Reading a nanobody interface, mutation by mutation

A tryptophan, second from last in the chain, lies in a loop beside a largely helical site on the target, a DUF3572 domain-containing protein from Rhodobacterales. The binder is a nanobody of 121 residues. Every structure and binding outcome here is computed, and none is measured.

Target: MKNKEYAEVKALEALNWLSKNPDRLADFLHLNGASISDIFERSKDPEFLVFIIEYCLSSDEIAIECSYALSIKPEELMEILSLLPGGDSYNWT

Starting nanobody: QVQLVESGGGLVQAGGSLRLSCAASGFIDGIHLAHWYRQAPGKEREWVAAIFIRSGVTHYADSVKGRFTISRDNAKNTVYLQMNSLKPEDTAVYYCNVRQRKGPFGSETYWGQGTQVTVSA

A model of the two together, with the target as the first chain:
Amino acid sequence: MKNKEYAEVKALEALNWLSKNPDRLADFLHLNGASISDIFERSKDPEFLVFIIEYCLSSDEIAIECSYALSIKPEELMEILSLLPGGDSYNWT
Amino acid sequence: QVQLVESGGGLVQAGGSLRLSCAASGFIDGIHLAHWYRQAPGKEREWVAAIFIRSGVTHYADSVKGRFTISRDNAKNTVYLQMNSLKPEDTAVYYCNVRQRKGPFGSETYWGQGTQVTVSA
Repeated sequence: MKNKEYAEVKALEALNWLSKNPDRLADFLHLNGASISDIFERSKDPEFLVFIIEYCLSSDEIAIECSYALSIKPEELMEILSLLPGGDSYNWT
Repeated sequence: QVQLVESGGGLVQAGGSLRLSCAASGFIDGIHLAHWYRQAPGKEREWVAAIFIRSGVTHYADSVKGRFTISRDNAKNTVYLQMNSLKPEDTAVYYCNVRQRKGPFGSETYWGQGTQVTVSA
């Protein structure tokens, strides 16, 4: 039932949640060595959304806050990450 | 460039334990996230565990939660997977991977060659 499109929608919901939480957004930018202009430049890159979900998973507190905002369980964030472009698309032989 | 070498696999009876290692070498600055994956014969690769290098925060697949522990040793640039209470269904080739930051919202991912774990009934 969950697929790439579902994961992308959830990651965009997470970005929206970040945009409404200035302290978390600033933290996200700092951890990625980035500015708001980097978000605008990179938001069209299909592998951009991975960084959002990685941020949400980087702290138990953030994972709980993000998953609550998305109406999902915190455990689902890893599944979402694995479905995103750049999440589990890495080549295995 | 990052090279990853897994070790510690082997044959073990059900209920036993193994500790896998993933040693990173080369240009390792910027590695921020490490994972273990596994692939059993005839099955798709599955994610097992993750650790955020700086914070130490860990995440686990439901199938291994409570039995497996991911950790790292700062001095050795090595990530570990302690596997306890092993079951035959844990039989797989185990792969580590790491993500290395490459500028704002950029990264590279590196994979090891894998180490075989076989759990006999």

Numbering runs sequentially along each chain and follows no antibody scheme. All mutations are in the binder, and target residues are identified as such. At the start, the binder's CDR3 lies against the target's stretch from F28 to F51, CDR2 meets target E54 to S59, and the framework touches target M78, Y90 and W92. Each trial is compared with the baseline, the best design so far.

Problem 1. S55A changes a CDR2 serine that hydrogen-bonds to the backbone of target S58. N97F changes a CDR3 asparagine with no steady contact. Is the pair a predicted upgrade for binding?

Solution. No, it is a sideways move, and the baseline stays. A55 only grazes target S58, and F97 grazes target G86. Binder R99 and R101 pick up hydrogen bonds, which may offset the lost one.

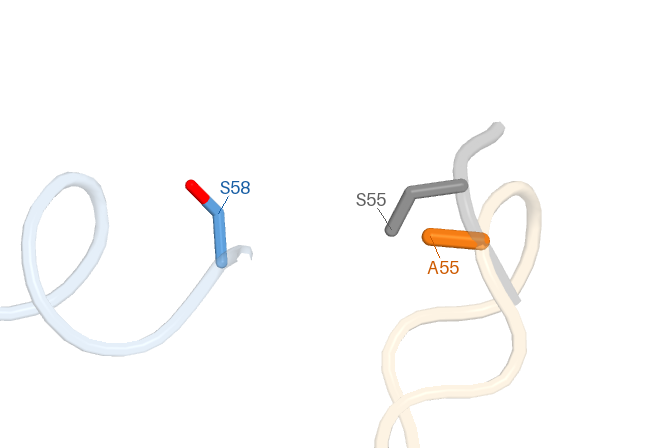
S55A beside target S58, with the old side chain gray, the new one orange and the target blue. Only one of the repeated predictions is pictured each time, with dashes for its possible hydrogen bonds; some don't hold up in repeat predictions, and the text doesn't count them.

Problem 2. R101Y, S107G and T109D all fall in CDR3. R101 contacts target L31 and hydrogen-bonds to its backbone, S107 rests on target F51, and T109 has no steady partner. Is binding predicted to stay intact?

Solution. No, it is impaired, and the mutations are dropped. The variant has no reliable pose. Losing the arginine's hydrogen bond or loosening the loop with glycine could be responsible, but the three changes cannot be separated.

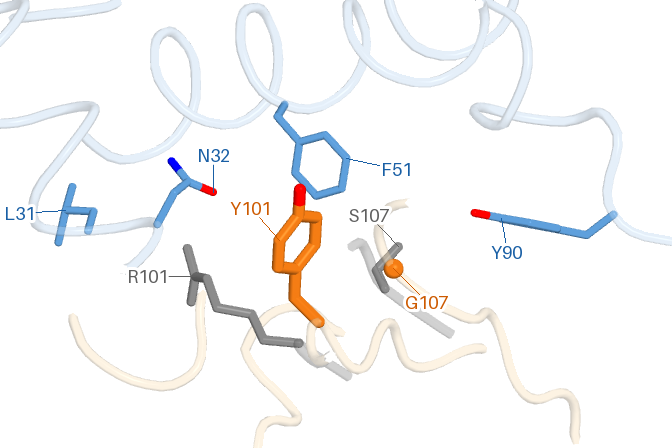
R101Y and S107G on the earlier design's pose, near target L31, N32, F51 and Y90.

Problem 3. R54Y replaces a CDR2 arginine that just brushes target L31. Is predicted binding diminished?

Solution. No, it is about the same, and the baseline is kept. The tyrosine finds no lasting partner, which suggests that this side chain has little direct part in the interface.

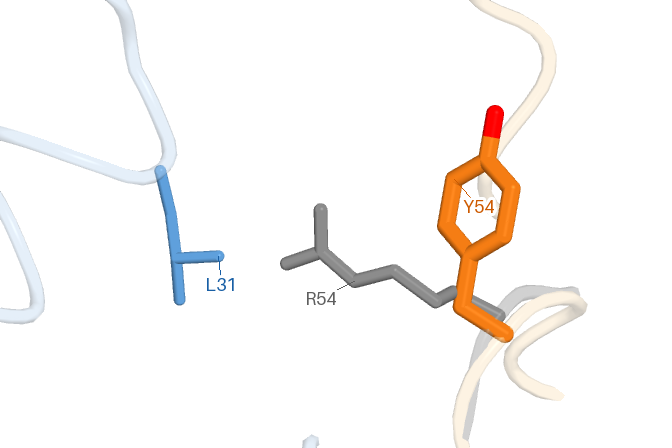
R54Y near target L31.

Problem 4. G106I replaces a CDR3 glycine in faint contact with target F51. For predicted binding, is this an improvement or a regression?

Solution. A large improvement, and the variant becomes the baseline. I106 lies against target R42, and framework W111 gains a hydrogen bond and packing with target S89. Isoleucine can cover the nonpolar stem of an arginine, and its branched side chain probably also steadies a loop that glycine leaves flexible.

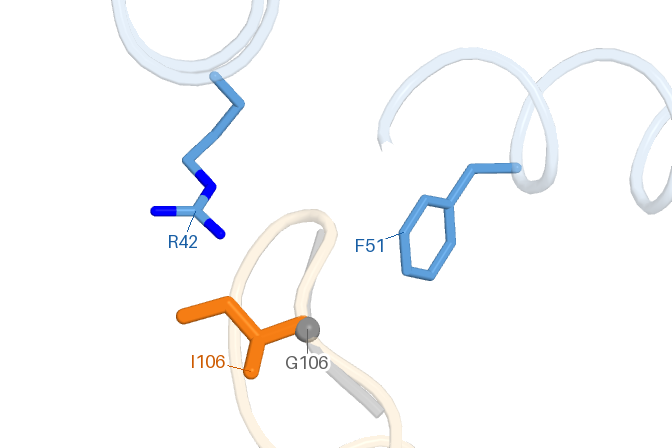
G106I with target R42 and F51.

Problem 5. V57H changes a CDR2 valine resting on target S58. In CDR3, R101M changes an arginine now only grazing target L31 and N32, and P104E a proline lying against target G33, A34 and D38. True or false: this variant is predicted to outbind the baseline.

Solution. False, it would underperform, and it is set aside. The nanobody docks differently, with H57 at target N32 and F51, M101 on target M78, and E104 just reaching target E75. A glutamate beside target D38 might disfavor the old pose, though any of the mutations could contribute.

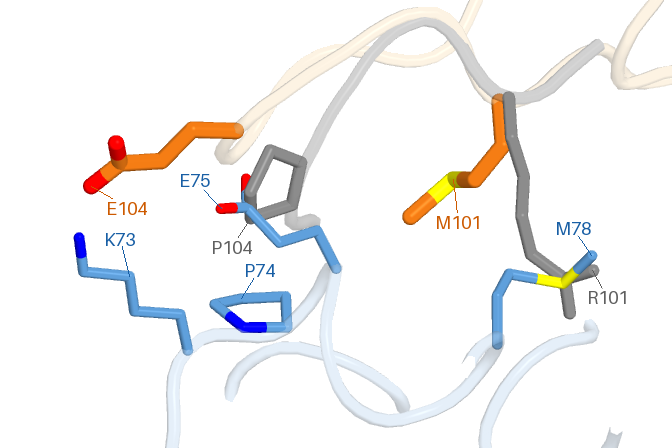
P104E and R101M, with the old binder laid onto the new pose, near target K73, P74, E75 and M78.

Problem 6. R54E and V57T alter CDR2, and T109N alters CDR3. R54 has no steady contact, V57 leans on target S58, and T109 now touches target S89. Is this a predicted upgrade?

Solution. Yes, it is an upgrade, and all three carry forward. T57 hydrogen-bonds to the backbone of target S58 and lies against S58 and S59. N109 hydrogen-bonds to target S89, which binder W111 releases, while the binder's new E54 has no steady partner. Threonine keeps valine's shape and adds a hydroxyl, which plausibly suits this polar patch, although its share of the gain is unknown.

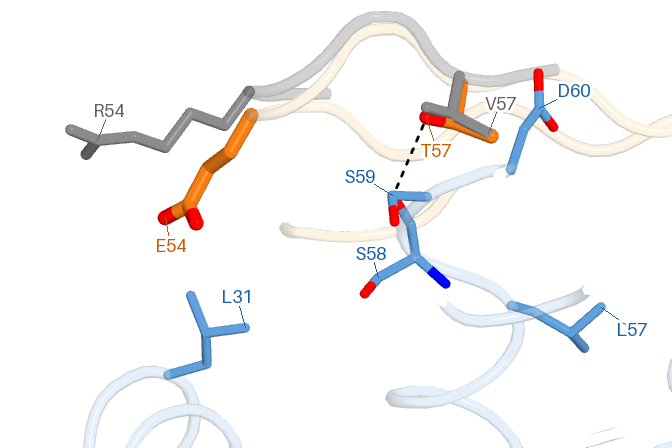
V57T and R54E with target L31, L57, S58, S59 and D60.

Problem 7. D29G changes a CDR1 aspartate with no steady contact, and I106G changes the isoleucine resting on target R42. Is binding expected to stay intact?

Solution. No, it is severely impaired, and the baseline stands. No dependable pose emerges. This agrees with the value of I106 in trial 4, but the starting design did dock with glycine there, so D29G may add to the damage.

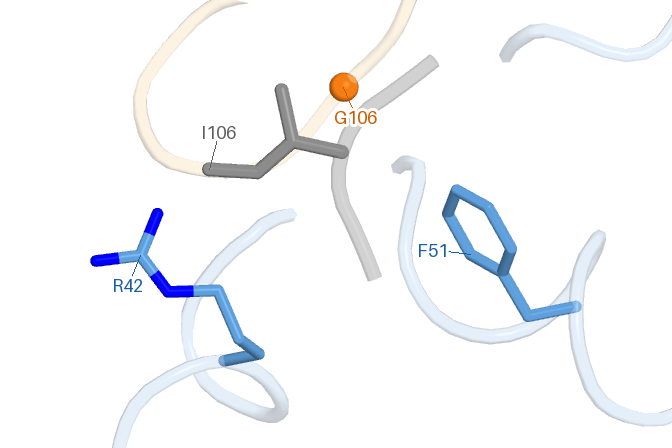
I106G on the earlier design's pose, with target R42 and F51.

Problem 8. A50G changes a CDR2 alanine that brushes target M78. F105L changes the CDR3 phenylalanine nestled among target F28, N32, A34, D38, I39, R42, F48 and F51. Is predicted binding diminished?

Solution. Yes, it is diminished, and neither mutation is kept. G50 makes no steady contact. L105 retains most of the pocket, and its backbone hydrogen-bonds to target R42, but it no longer reaches target I39. Leucine probably fills this aromatic-lined hollow less fully, though A50G may also matter.

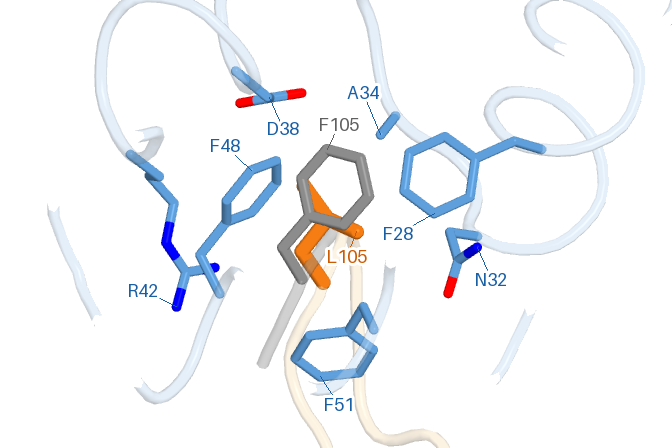
F105L among target F28, N32, A34, D38, R42, F48 and F51.

Problem 9. T57L replaces the threonine bonded to the backbone of target S58, and R101M replaces the arginine bonded to the backbone of target L31. Does the prediction show an improvement or a regression in binding?

Solution. A large regression, so the baseline holds. The pose shifts, leaving binder L57 only skimming target L57 to D60, and M101 against target F51. Binder S55 loses its hydrogen bond, and binder R45 and R99 lose packing. Neither new side chain can donate a hydrogen bond, so two anchors to the target backbone probably go at once.

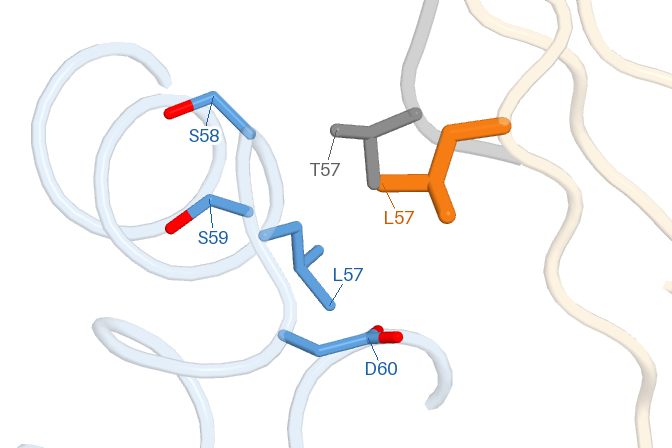
T57L with target L57, S58, S59 and D60.

Problem 10. In CDR3, S107A changes the serine on target F51, and N109R changes the asparagine hydrogen-bonded to target S89. True or false: this variant is predicted to bind better than the baseline.

Solution. True, it would outperform it, and it becomes the baseline. A107 stays on target F51. R109 hydrogen-bonds to the backbone of target G86 and lies along target D88, while H32 in the binder's CDR1 gains a hydrogen bond to target E54. A methyl group suits an aromatic face and a positive charge suits an acidic loop, so either mutation could be helping.

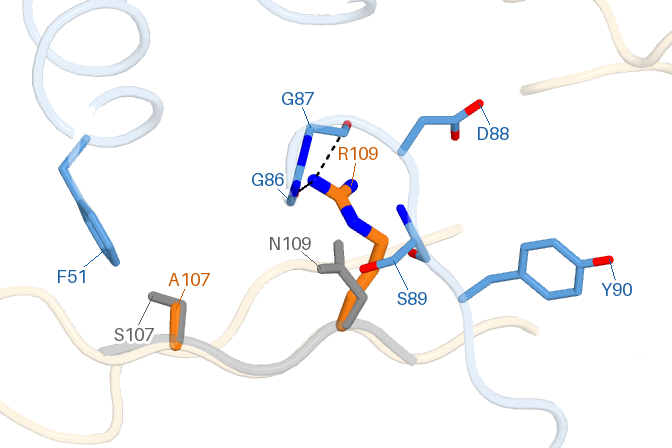
N109R and S107A with target F51 and the loop from G86 to Y90.

Problem 11. F52L changes a CDR2 phenylalanine covering target E54, L57 and S58. R101A changes the arginine that contacts and hydrogen-bonds to target L31. Is the pair an upgrade in predicted binding?

Solution. No, it is a steep downgrade and is discarded. L52 keeps target L57 and S58 but misses target E54, which also loses its bond to binder H32. A101 has no steady contact. Both replacements are smaller, and the lost reach likely outweighs new packing by binder F105 and R109.

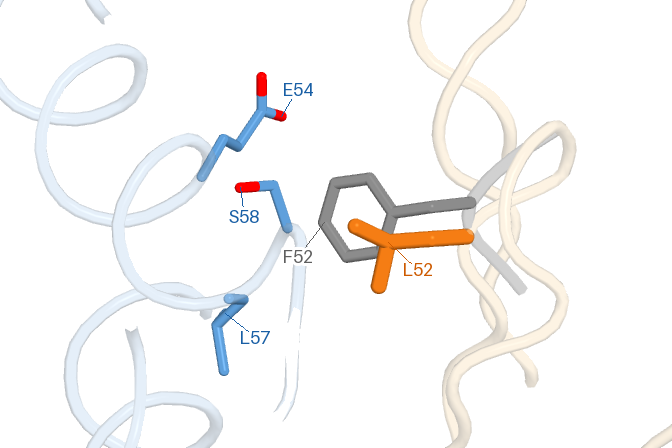
F52L with target E54, L57 and S58.

Problem 12. L33N changes a CDR1 leucine lying on target E54. T57Y changes the threonine that touches target S58 and S59 and bonds to the S58 backbone. Is binding predicted to remain intact?

Solution. No, it is badly impaired, and the baseline is unchanged. N33 hydrogen-bonds to target E54, and Y57 to target D60, but the bonds from binder position 57 to target S58 and from binder H32 to target E54 disappear. The new bonds may be poor substitutes for close packing, and tyrosine may be too bulky here.

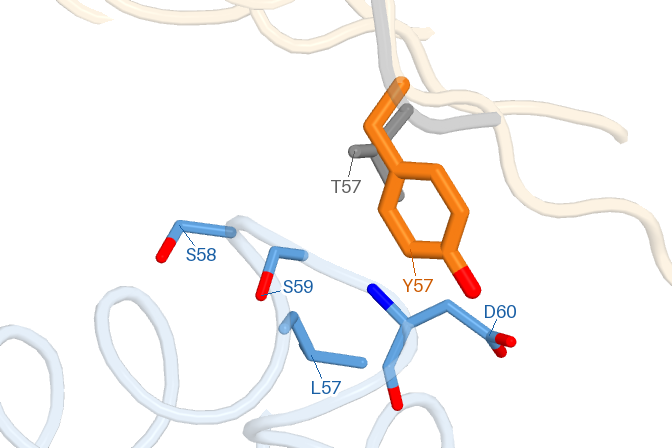
T57Y with target L57, S58, S59 and D60.

Problem 13. G103Q replaces a CDR3 glycine that grazes target N32. Is predicted binding diminished?

Solution. No, it is essentially undiminished, and with no gain the baseline stays. Q103 has no steady partner, though binder R101 adds a hydrogen bond to target N32. The glutamine probably points into solvent.

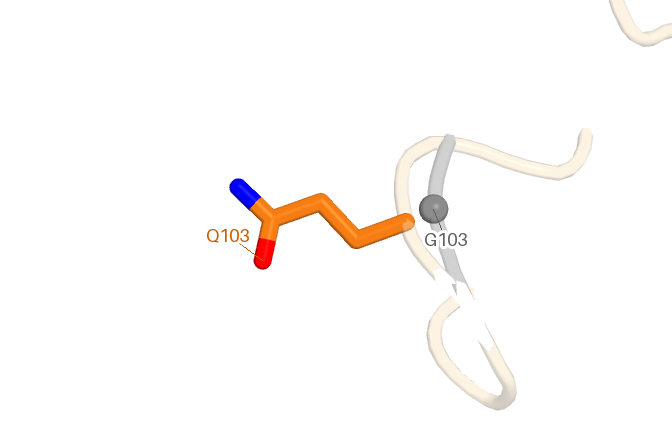
G103Q, with no target residue close enough to be drawn.

Problem 14. F52Q changes the phenylalanine over target E54, L57 and S58. R99S changes a CDR3 arginine that lies against target E54 and forms a salt bridge with it. Is predicted binding improved, or does it regress?

Solution. It regresses sharply, and the variant is rejected. Q52 touches target L57 and S58 and bonds to the L57 backbone, while S99 hydrogen-bonds to target E54. Binder K65 gains a salt bridge to target E75, but I106 leaves target R42. Stripping both the ring and the charge partner from target E54 is the likely cost.

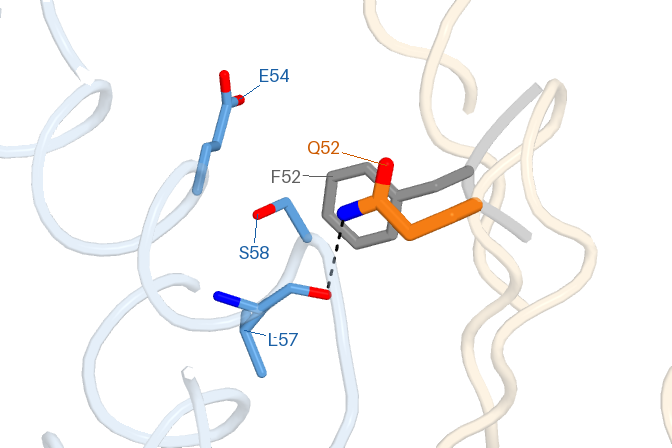
F52Q with target E54, L57 and S58.

Problem 15. F105G replaces the phenylalanine in the pocket that includes target F28, I39, F48 and F51. True or false: this variant is expected to outbind the baseline.

Solution. False, it would fall far short, and it is not kept. The prediction settles on no trustworthy pose. This single mutation isolates F105, and suggests that filling the pocket is central to holding the nanobody in place.

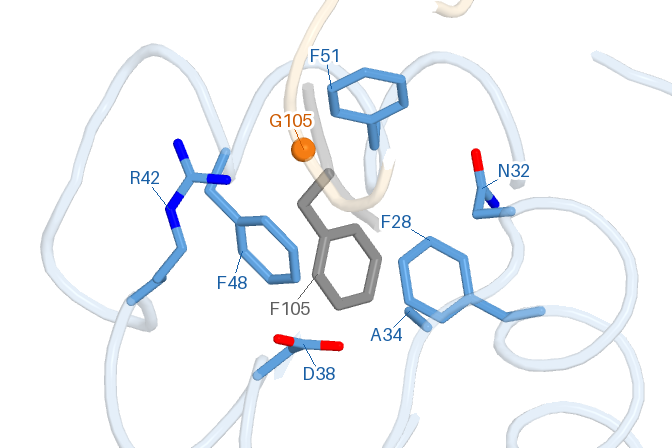
F105G with target F28, N32, A34, D38, R42, F48 and F51.

Problem 16. P104W replaces the CDR3 proline resting on target A34 and D38. Is it a predicted upgrade?

Solution. No, it is a major downgrade, and the baseline remains. The backbone of W104 hydrogen-bonds to target N32 and R42, but the proline's packing is gone and binder I106 comes off target R42. Proline probably shapes the loop tip so that its neighbors fit.

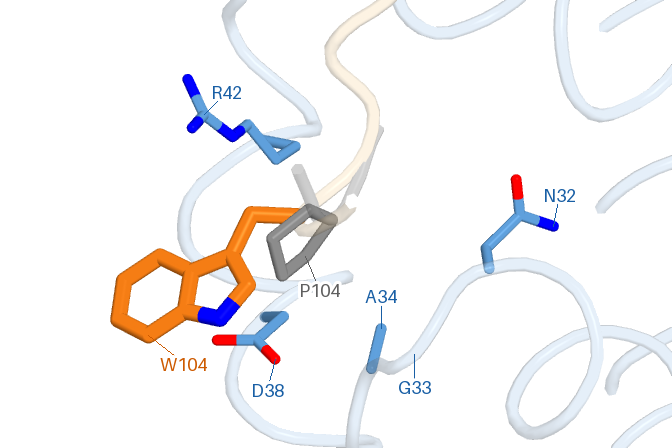
P104W with target N32, G33, A34, D38 and R42.

The best design is the one from trial 10, which differs from the start by R54E, V57T, G106I, S107A and T109R. It has a confidently modelled interface and is predicted to bind far better than the starting nanobody.

Final nanobody: QVQLVESGGGLVQAGGSLRLSCAASGFIDGIHLAHWYRQAPGKEREWVAAIFIESGTTHYADSVKGRFTISRDNAKNTVYLQMNSLKPEDTAVYYCNVRQRKGPFIAERYWGQGTQVTVSA

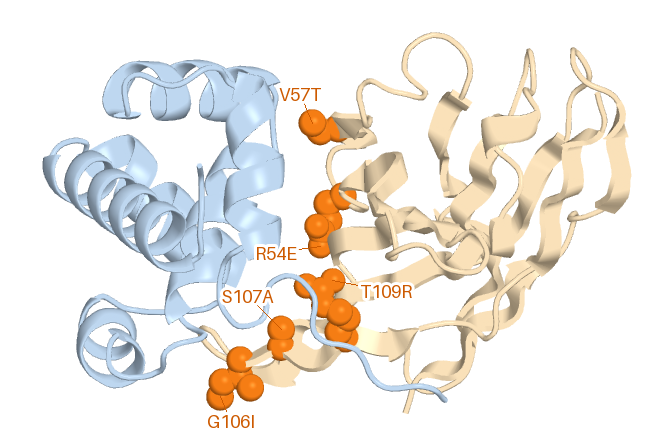
The whole final complex, with the target pale blue, the binder pale orange and the side chains that differ from the start as orange spheres.

The predictions favor, above all, a firm, hydrophobic CDR3 tip: binder P104 against target A34 and D38, an aromatic F105 in the pocket, and a branched I106 over target R42. Each is supported by a single mutation.

The remaining preferences rest on combined mutations and are less certain. Target E54 appears to want a positive partner in binder R99, with L33 and F52 packed around it. The target backbone favors hydrogen-bond donors, namely a compact T57 at target S58 and a long R101 at target L31. Binder A107 suits target F51, and R109 suits the loop around target D88. Binder positions 54 and 103 seem more tolerant.

The predictions disfavor glycine at binder positions 105 and 106 and tryptophan at 104. Variants that enlarge position 57 or replace F52, R99 or R101 also fare worse, even when they form new hydrogen bonds.